The binder, a nanobody, covered a patch on the GGDEF domain of NbdA, a cyclic di-GMP phosphodiesterase from Pseudomonas aeruginosa, where a helix lies beside an exposed strand. That surface offered hydrophobic side chains, flanking arginines and backbone groups free for hydrogen bonding. All structures and binding outcomes here were computed, and none was measured.

Target sequence: KGLAVMFLDLDHFKRINDSLGHDSGDQLLKIVSERIRSVLRDSDVVARFAGDEFCVLADLTQDHEAHILSQRLMQKMKEPIALDGRTLVMTASVGVSLYPNDGEQCEELLKNAGLALHQSKACGRNNAQFFSR

Starting binder: EVQLLESGGGEVQPGGSLRLSCAASGFTFSSYSMSWYRQAPGKQREWVSIIFDGGGAYYAESVKGRFTISRDNAKNTLYLQMSSLRAEDTAVYYCARDGVDREPGFSIYEPDYWGQGTLVTVKP

Folding the sequences together gives this model.
């Protein structure tokens, strides 16, 4: 039985915030949190890390489930969001690490998911990257 | 000049259906995303649905599964098929043309022209 650790970051959140205003940005983050939960099972966990970053912990029965979940998360984020008389279309970047192959300790899994997220952003955002050495 | 004219509103029983139309003129209809909004008495105007110029239709959670937005580019007409209507759907419905601000990684759509609205009343 495995575990996926995922970091999800909203692409260009600072520019979106500047365009919409801070009150709309806070509404956006609440909507995103609800969307992430809507994709997850009751046993999975999501927590807001800082600003526009979210951390997801998901139990895996089979290895391919992490890829499927990451794609579902990204597709859910692409659905239009109605905010204050406007409609926002945006994307997210995802970094994934897998227990036990990418770490057996929490700190290692979080670090490696963060490195994968950094790679996602470096590769142009709007993608999911799995940690690899 | 851009003009949007809604029609098809009226009175209907709960559970009933109506089809709204919006006749568009004065612009290249197929090049624009189009939206429906509604305003119930005493409430702010709220988004109902959008259909993009490249395809794709999306809905507010409150109408998802009951309303269908569509367009006929040959007739320059936007449609909203409403079914399973409820009292809370009572509102003036507005057709809107969406302007878009496209940025790398995100886009913001905002109505730049509005129709006059058509009233939908769902009787108790």
């Amino acid at each position: 039985k495995g575990l996926a650790v995922m970091f999800l970051d909203l692409d260009h959140f600072k520019r979106i915030n500047d365009s919409l205003g801070h009150d709309s940005g806070d509404q956006l983050l609440k909507i995103v949190s609800e969307r992430i939960r809507s994709v997850l099972r009751d046993s999975d966990v999501v927590a807001r890390f800082a600003g526009d970053e979210f951390c997801v912990l998901a139990d895996l029965t089979q290895d391919h489930e992490a890829h499927i979940l990451s794609q579902r998360l990204m597709q859910k984020m692409k659905e239009p969001i109605a905010l204050d008389g406007r409609t926002l279309v945006m994307t997210a970047s995802v970094g994934v690490s897998l227990y036990p192959n990418d770490g057996e300790q929490c700190e290692e899994l979080l670090k490696n998911a963060g490195l994968a997220l950094h790679q996602s952003k470096a590769c142009g955002r709007n993608n999911a990257q799995f940690f690899s050495r | 000049e851009v003009q949007l004219l809604e029609s098809g509103g009226g009175e209907v029983q709960p559970g009933g259906s109506l089809r709204l139309s919006c006749a568009a003129s004065g612009f290249t209809f197929s090049s624009y995303s189009m939206s429906w909004y509604r305003q119930a008495p005493g409430k702010q105007r709220e988004w109902v649905s959008i259909i993009f110029d490249g395809g794709g239709a999306y809905y507010a959670e409150s109408v998802k599964g009951r309303f269908t937005i569509s367009r006929d580019n040959a007739k320059n007409t936007l449609y909203l098929q409403m079914s399973s209507l409820r009292a809370e759907d009572t509102a003036v419905y507005y057709c809107a043309r969406d302007g878009v601000d496209r940025e790398p990684g995100f886009s913001i759509y905002e109505p730049d022209y509005w129709g006059q609205g058509t009233l939908v009343t769902v009787k108790p």

With each chain numbered sequentially, not by an antibody scheme, the binder's CDR3 loop paired Ser107 and Tyr109 backbone to backbone with target Val89 and Thr87. Binder Phe106 and Ile108 bridged helix and strand, while Phe52 and Tyr58 in CDR2 lay against target Pro80. From the framework, Tyr37 hydrogen-bonded to the backbone of target Gly85, and Trp47 rested on target Ala82.

In trial 1, Glu103Gly with Glu110Thr, both in CDR3, was predicted to boost binding, and the pair entered the working design. Gly103 gave up a salt bridge to target Arg15, but neighbouring binder Pro104 settled against target His12 and Arg15. Thr110 lay against target Arg86, as the glutamate had. Glycine's flexibility may have let the loop sit closer, though this trial alone could not divide the credit.

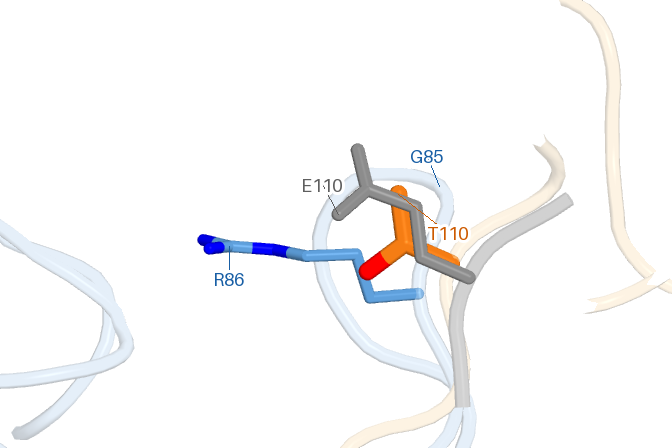
Glu110Thr is shown with the old side chain in gray, the new one in orange, and target Gly85 and Arg86 in blue. These views use one predicted model apiece and draw its polar contacts as dashes; the discussion ignores those that don't recur across predictions.

The bottom line on trial 2, Phe106Tyr with Thr110Gln, was poorer predicted binding, so neither edit was kept. Tyr106 retained the phenylalanine's target partners, His12, Arg15, Ile16, Leu88 and Met90, and Gln110 still met target Arg86. Such similar contacts left the decline unexplained.

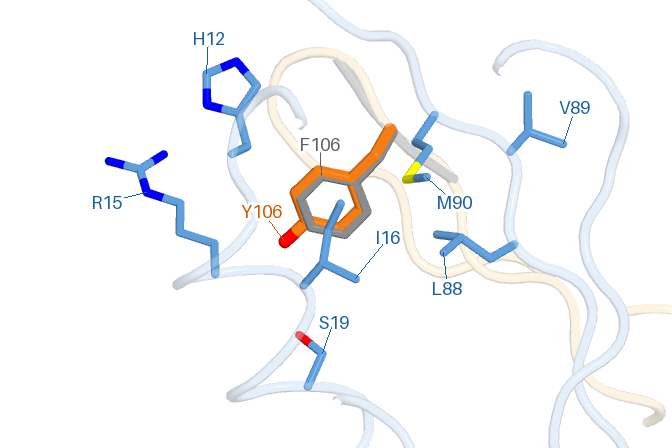
Phe106Tyr is shown among target His12, Arg15, Ile16, Leu88 and Met90.

Under Phe106Trp alone, in trial 3, modelled binding was impaired, and phenylalanine stayed. The larger ring kept target His12, Ile16 and Met90 but lost Arg15 and Leu88, and binder Phe52 came away from target Val89. The indole was probably too bulky to sit between helix and strand in the same way.

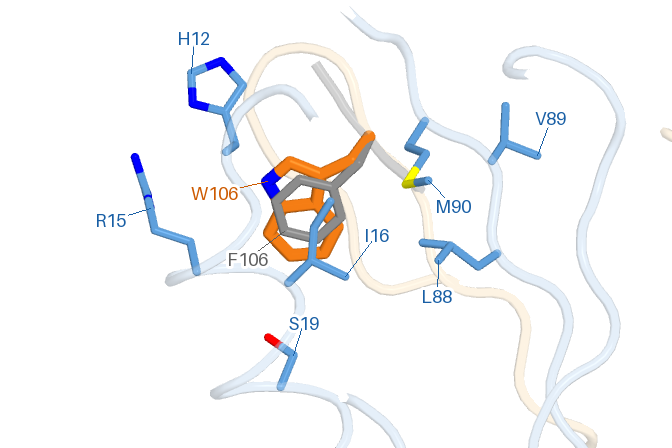
Phe106Trp is shown with target His12, Arg15, Ile16, Leu88 and Met90.

Trial 4 modelled Thr110Glu, which appeared to impair binding and was dropped. Glutamate touched target Arg86, as threonine did, but formed no salt bridge despite the opposite charges, and binder Pro104 lost its packing against target Arg15. This single reversal suggested that threonine had contributed in trial 1.

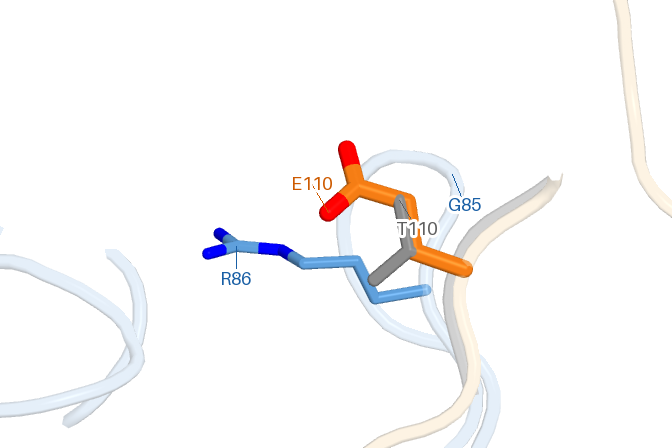
Thr110Glu is shown beside target Gly85 and Arg86.

After Ser31Asp and Phe106Trp in trial 5, the computed interface was plausibly less stable, and the working design stood. Position 31, in CDR1, had no lasting target contact as either residue. Trp106 reached target Ser19 and kept Arg15 this time, but again missed Leu88. A new hydrogen bond from binder Asp101 to target Ser19 evidently did not compensate.

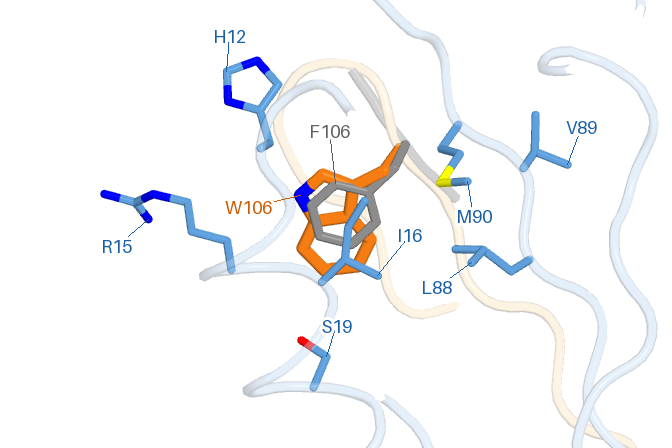
Phe106Trp is shown near target Arg15, Ile16, Ser19, Leu88 and Met90.

Per the prediction for trial 6, Gly99Arg appeared to boost binding slightly, and it was carried forward. Neither residue at this CDR3 position held on to the target, so the contacts offered no explanation. Replacing glycine restricts a backbone, which might have steadied the loop.

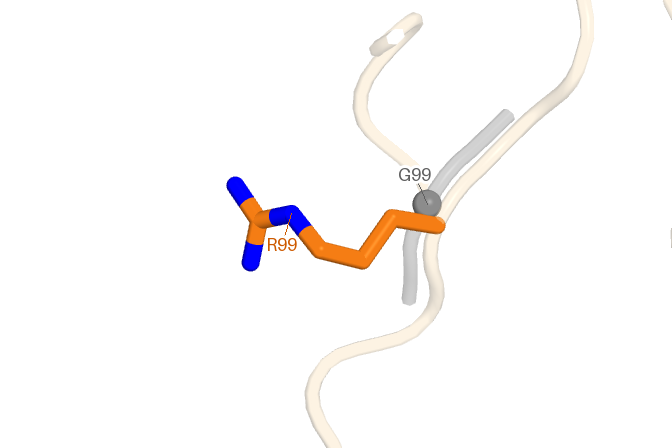
Gly99Arg is shown with no target residue near enough to draw.

For Tyr58Gly with Asp98Leu, trial 7, the upshot was improved predicted binding, and both joined the working design. Tyr58 had lain against target Glu79 and Pro80, whereas glycine only grazed Pro80. In exchange, binder Trp47 and Ile50 closed onto that proline, and binder Tyr37 packed against target Gly85. Removing the ring may have let this face approach more closely, but Leu98 in CDR3, though without a steady target contact, could also have helped.

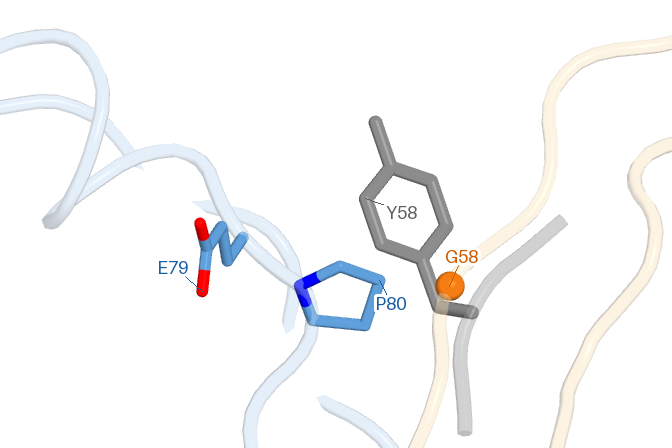
Tyr58Gly is shown next to target Glu79 and Pro80.

Binding under Phe52Ile, in trial 8, was computed to be slightly impaired, and the edit was left out. The phenylalanine had spanned target Pro80 and Val89, while isoleucine merely brushed Val89. Binder Tyr37 also lost its packing against target Gly85. A flat ring seemed to cover this nonpolar spot better than a shorter, branched chain.

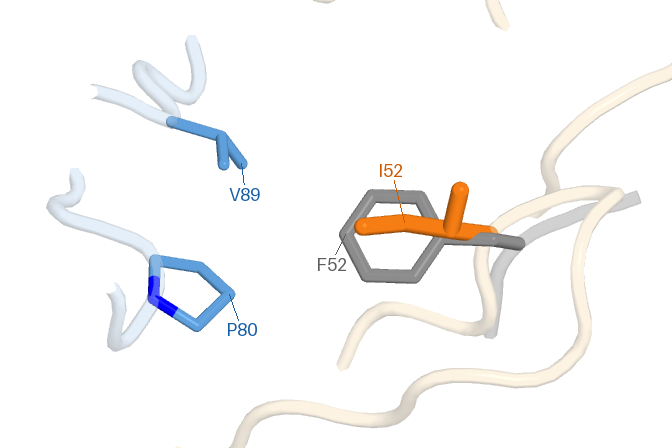
Phe52Ile is shown with target Pro80 and Val89.

What trial 9 modelled was Gly56Asp with Thr110Glu, which appeared to leave binding about the same, so neither was adopted. Position 56 in CDR2 made no persistent contact either way, and Glu110 stayed against target Arg86. The glutamate's cost in trial 4 may have depended on the surrounding sequence, or Asp56 may have offset it.

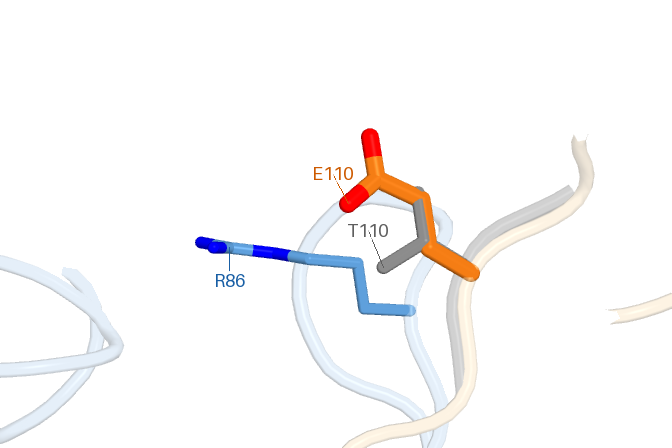
Thr110Glu is shown alongside target Arg86.

The predicted interface after Pro104Asp and Phe106Tyr, in trial 10, was plausibly as stable as before, and the working design was unchanged. Asp104 kept the backbone hydrogen bond to target His12 and traded proline's packing for a salt bridge with target Arg15. Tyr106 kept the ring's contacts and added a hydrogen bond to target Ser19. Polar groups must shed water in order to pair, which may be why the new bonds brought no net gain.

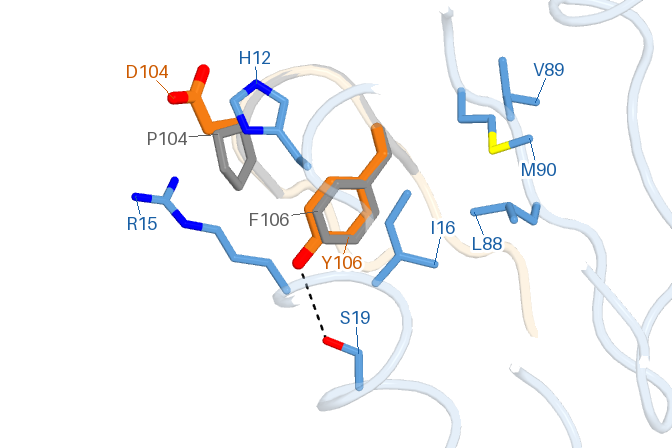
Pro104Asp and Phe106Tyr are shown with target His12, Arg15, Ser19, Leu88 and Met90.

In trial 11, Ile50Tyr was predicted to compromise binding severely and was rejected. This CDR2 position still touched target Pro80 and Thr87, but binder Trp47 lost Pro80, and framework Lys64 lost a salt bridge with target Glu79. The longer, rigid side chain may have propped the surfaces apart.

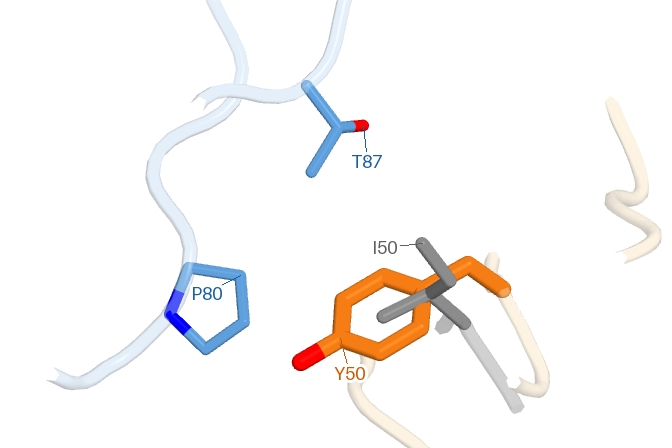
Ile50Tyr is shown beside target Pro80 and Thr87.

The verdict on trial 12, Ile50Leu with Ile108Tyr, was far poorer modelled binding, and both isoleucines stayed. Leu50 kept target Pro80 and Thr87. Tyr108 kept target Leu20 and Arg86, adding Leu88 and a hydrogen bond to Ser19. However, binder Tyr37 lost both its hydrogen bond and its packing with target Gly85, and binder Pro104 no longer packed against target His12. Extra bulk at 108 could have shifted the binder, though leucine's different branching could also have been responsible.

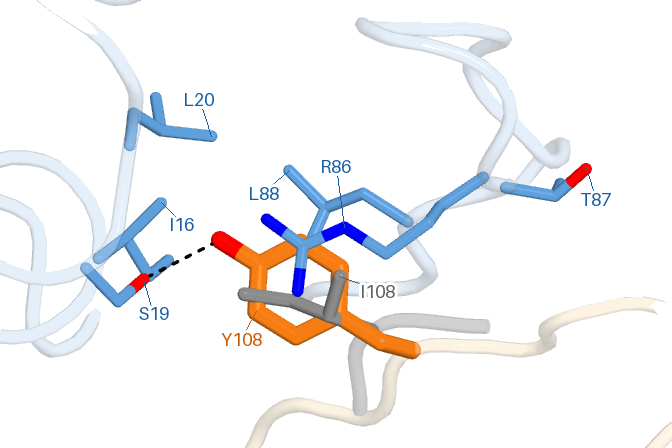
Ile108Tyr is shown among target Ser19, Leu20, Arg86 and Leu88.

With Pro104Arg in trial 13, predicted binding was preserved, and the working design kept proline. Arginine gave up the proline's packing and brought a positive charge near target Arg15, yet the backbone hydrogen bond to target His12 survived. Together with trial 10, this suggested that side-chain charge mattered little here.

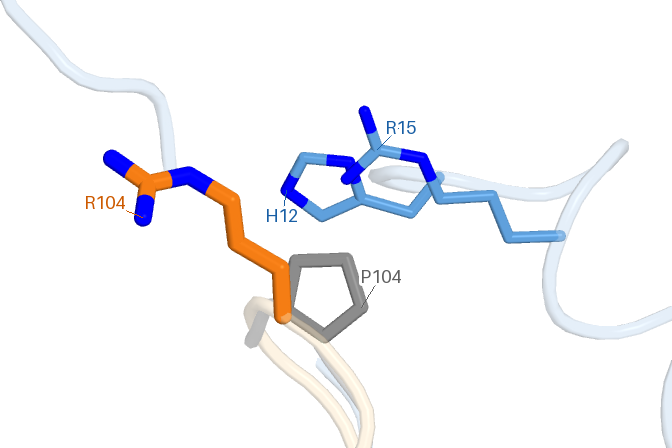
Pro104Arg is shown near target His12 and Arg15.

Trial 14 modelled Phe106Trp with Thr110Glu, a pair that appeared to impair binding and was discarded. Glu110 remained against target Arg86, but Trp106 lost target Arg15 and Leu88, and binder Pro104 also slipped off that Arg15. The pattern resembled trial 3, although either edit could have contributed.

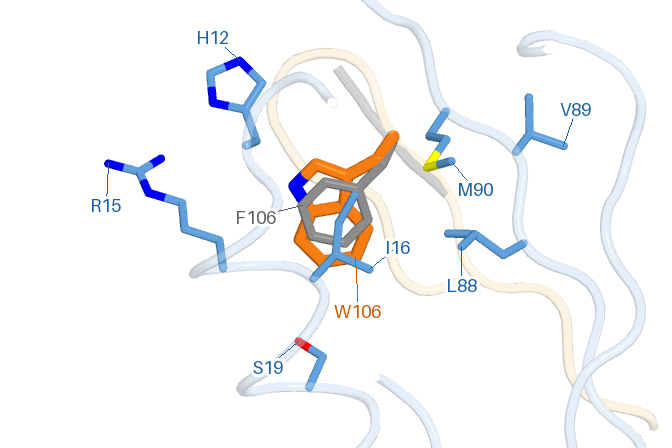
Phe106Trp is shown amid target His12, Arg15, Ile16, Leu88 and Met90.

After Ile50Gln and Ser107Ile in trial 15, the computed interface was plausibly about as stable as before, and neither edit was taken up. Gln50 replaced nonpolar packing with a hydrogen bond to target Thr87. Ile107 kept the pairing with target Val89, as suits a bond made through the backbone. Binder Pro104 and Phe106 let go of target His12, while Phe106 gained target Ser19 and binder Trp47 gained target Thr87, so the changes may have balanced.

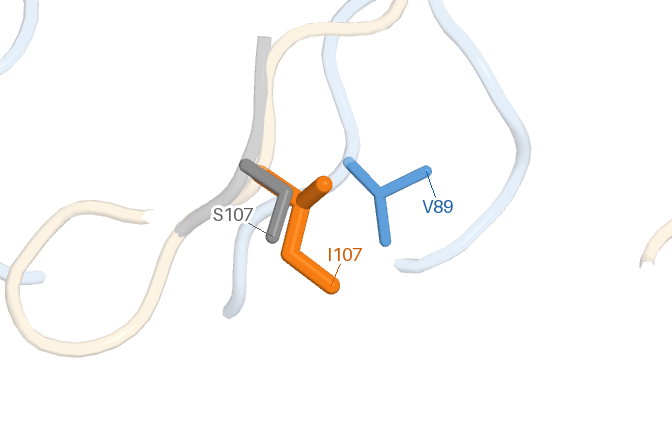
Ser107Ile is shown next to target Val89.

The best design overall was the working design from trial 7, carrying Tyr58Gly, Asp98Leu, Gly99Arg, Glu103Gly and Glu110Thr. It was predicted to bind far better than the start, with a confidently modelled interface.

Final binder: EVQLLESGGGEVQPGGSLRLSCAASGFTFSSYSMSWYRQAPGKQREWVSIIFDGGGAGYAESVKGRFTISRDNAKNTLYLQMSSLRAEDTAVYYCARLRVDRGPGFSIYTPDYWGQGTLVTVKP

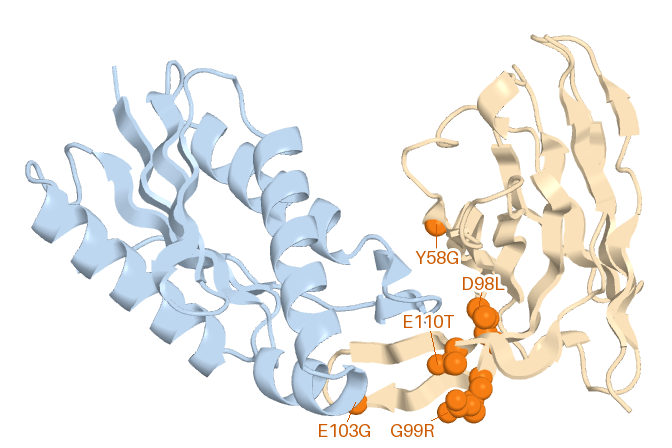
The whole final complex is shown with the target in pale blue, the binder in pale orange and the side chains that differ from the start as orange spheres.

The predictions favored a binder whose CDR3 backbone, at 107 and 109, paired with target Val89 and Thr87, with moderately sized hydrophobic side chains reaching toward the helix. That meant Phe106 against target Ile16, Leu88 and Met90, and Ile108 against target Leu20 and Arg86. Tyrosine at 106, tried only alongside other edits, at best broke even. Threonine was the safest choice at binder 110, while 104 tolerated either charge.

Around target Pro80, the predictions favored binder Trp47, an aromatic ring at 52 and a compact isoleucine at 50, with glutamine tolerated there in one pairing. They also favored Gly58 together with Leu98, and the best design kept binder Tyr37 bonded to target Gly85. The main thing to avoid was added bulk: tryptophan at 106, tyrosine at 50, or tyrosine at 108 combined with leucine at 50. Extra hydrogen bonds or salt bridges did not reliably improve predicted binding, and a close fit across the whole patch seemed to count for more.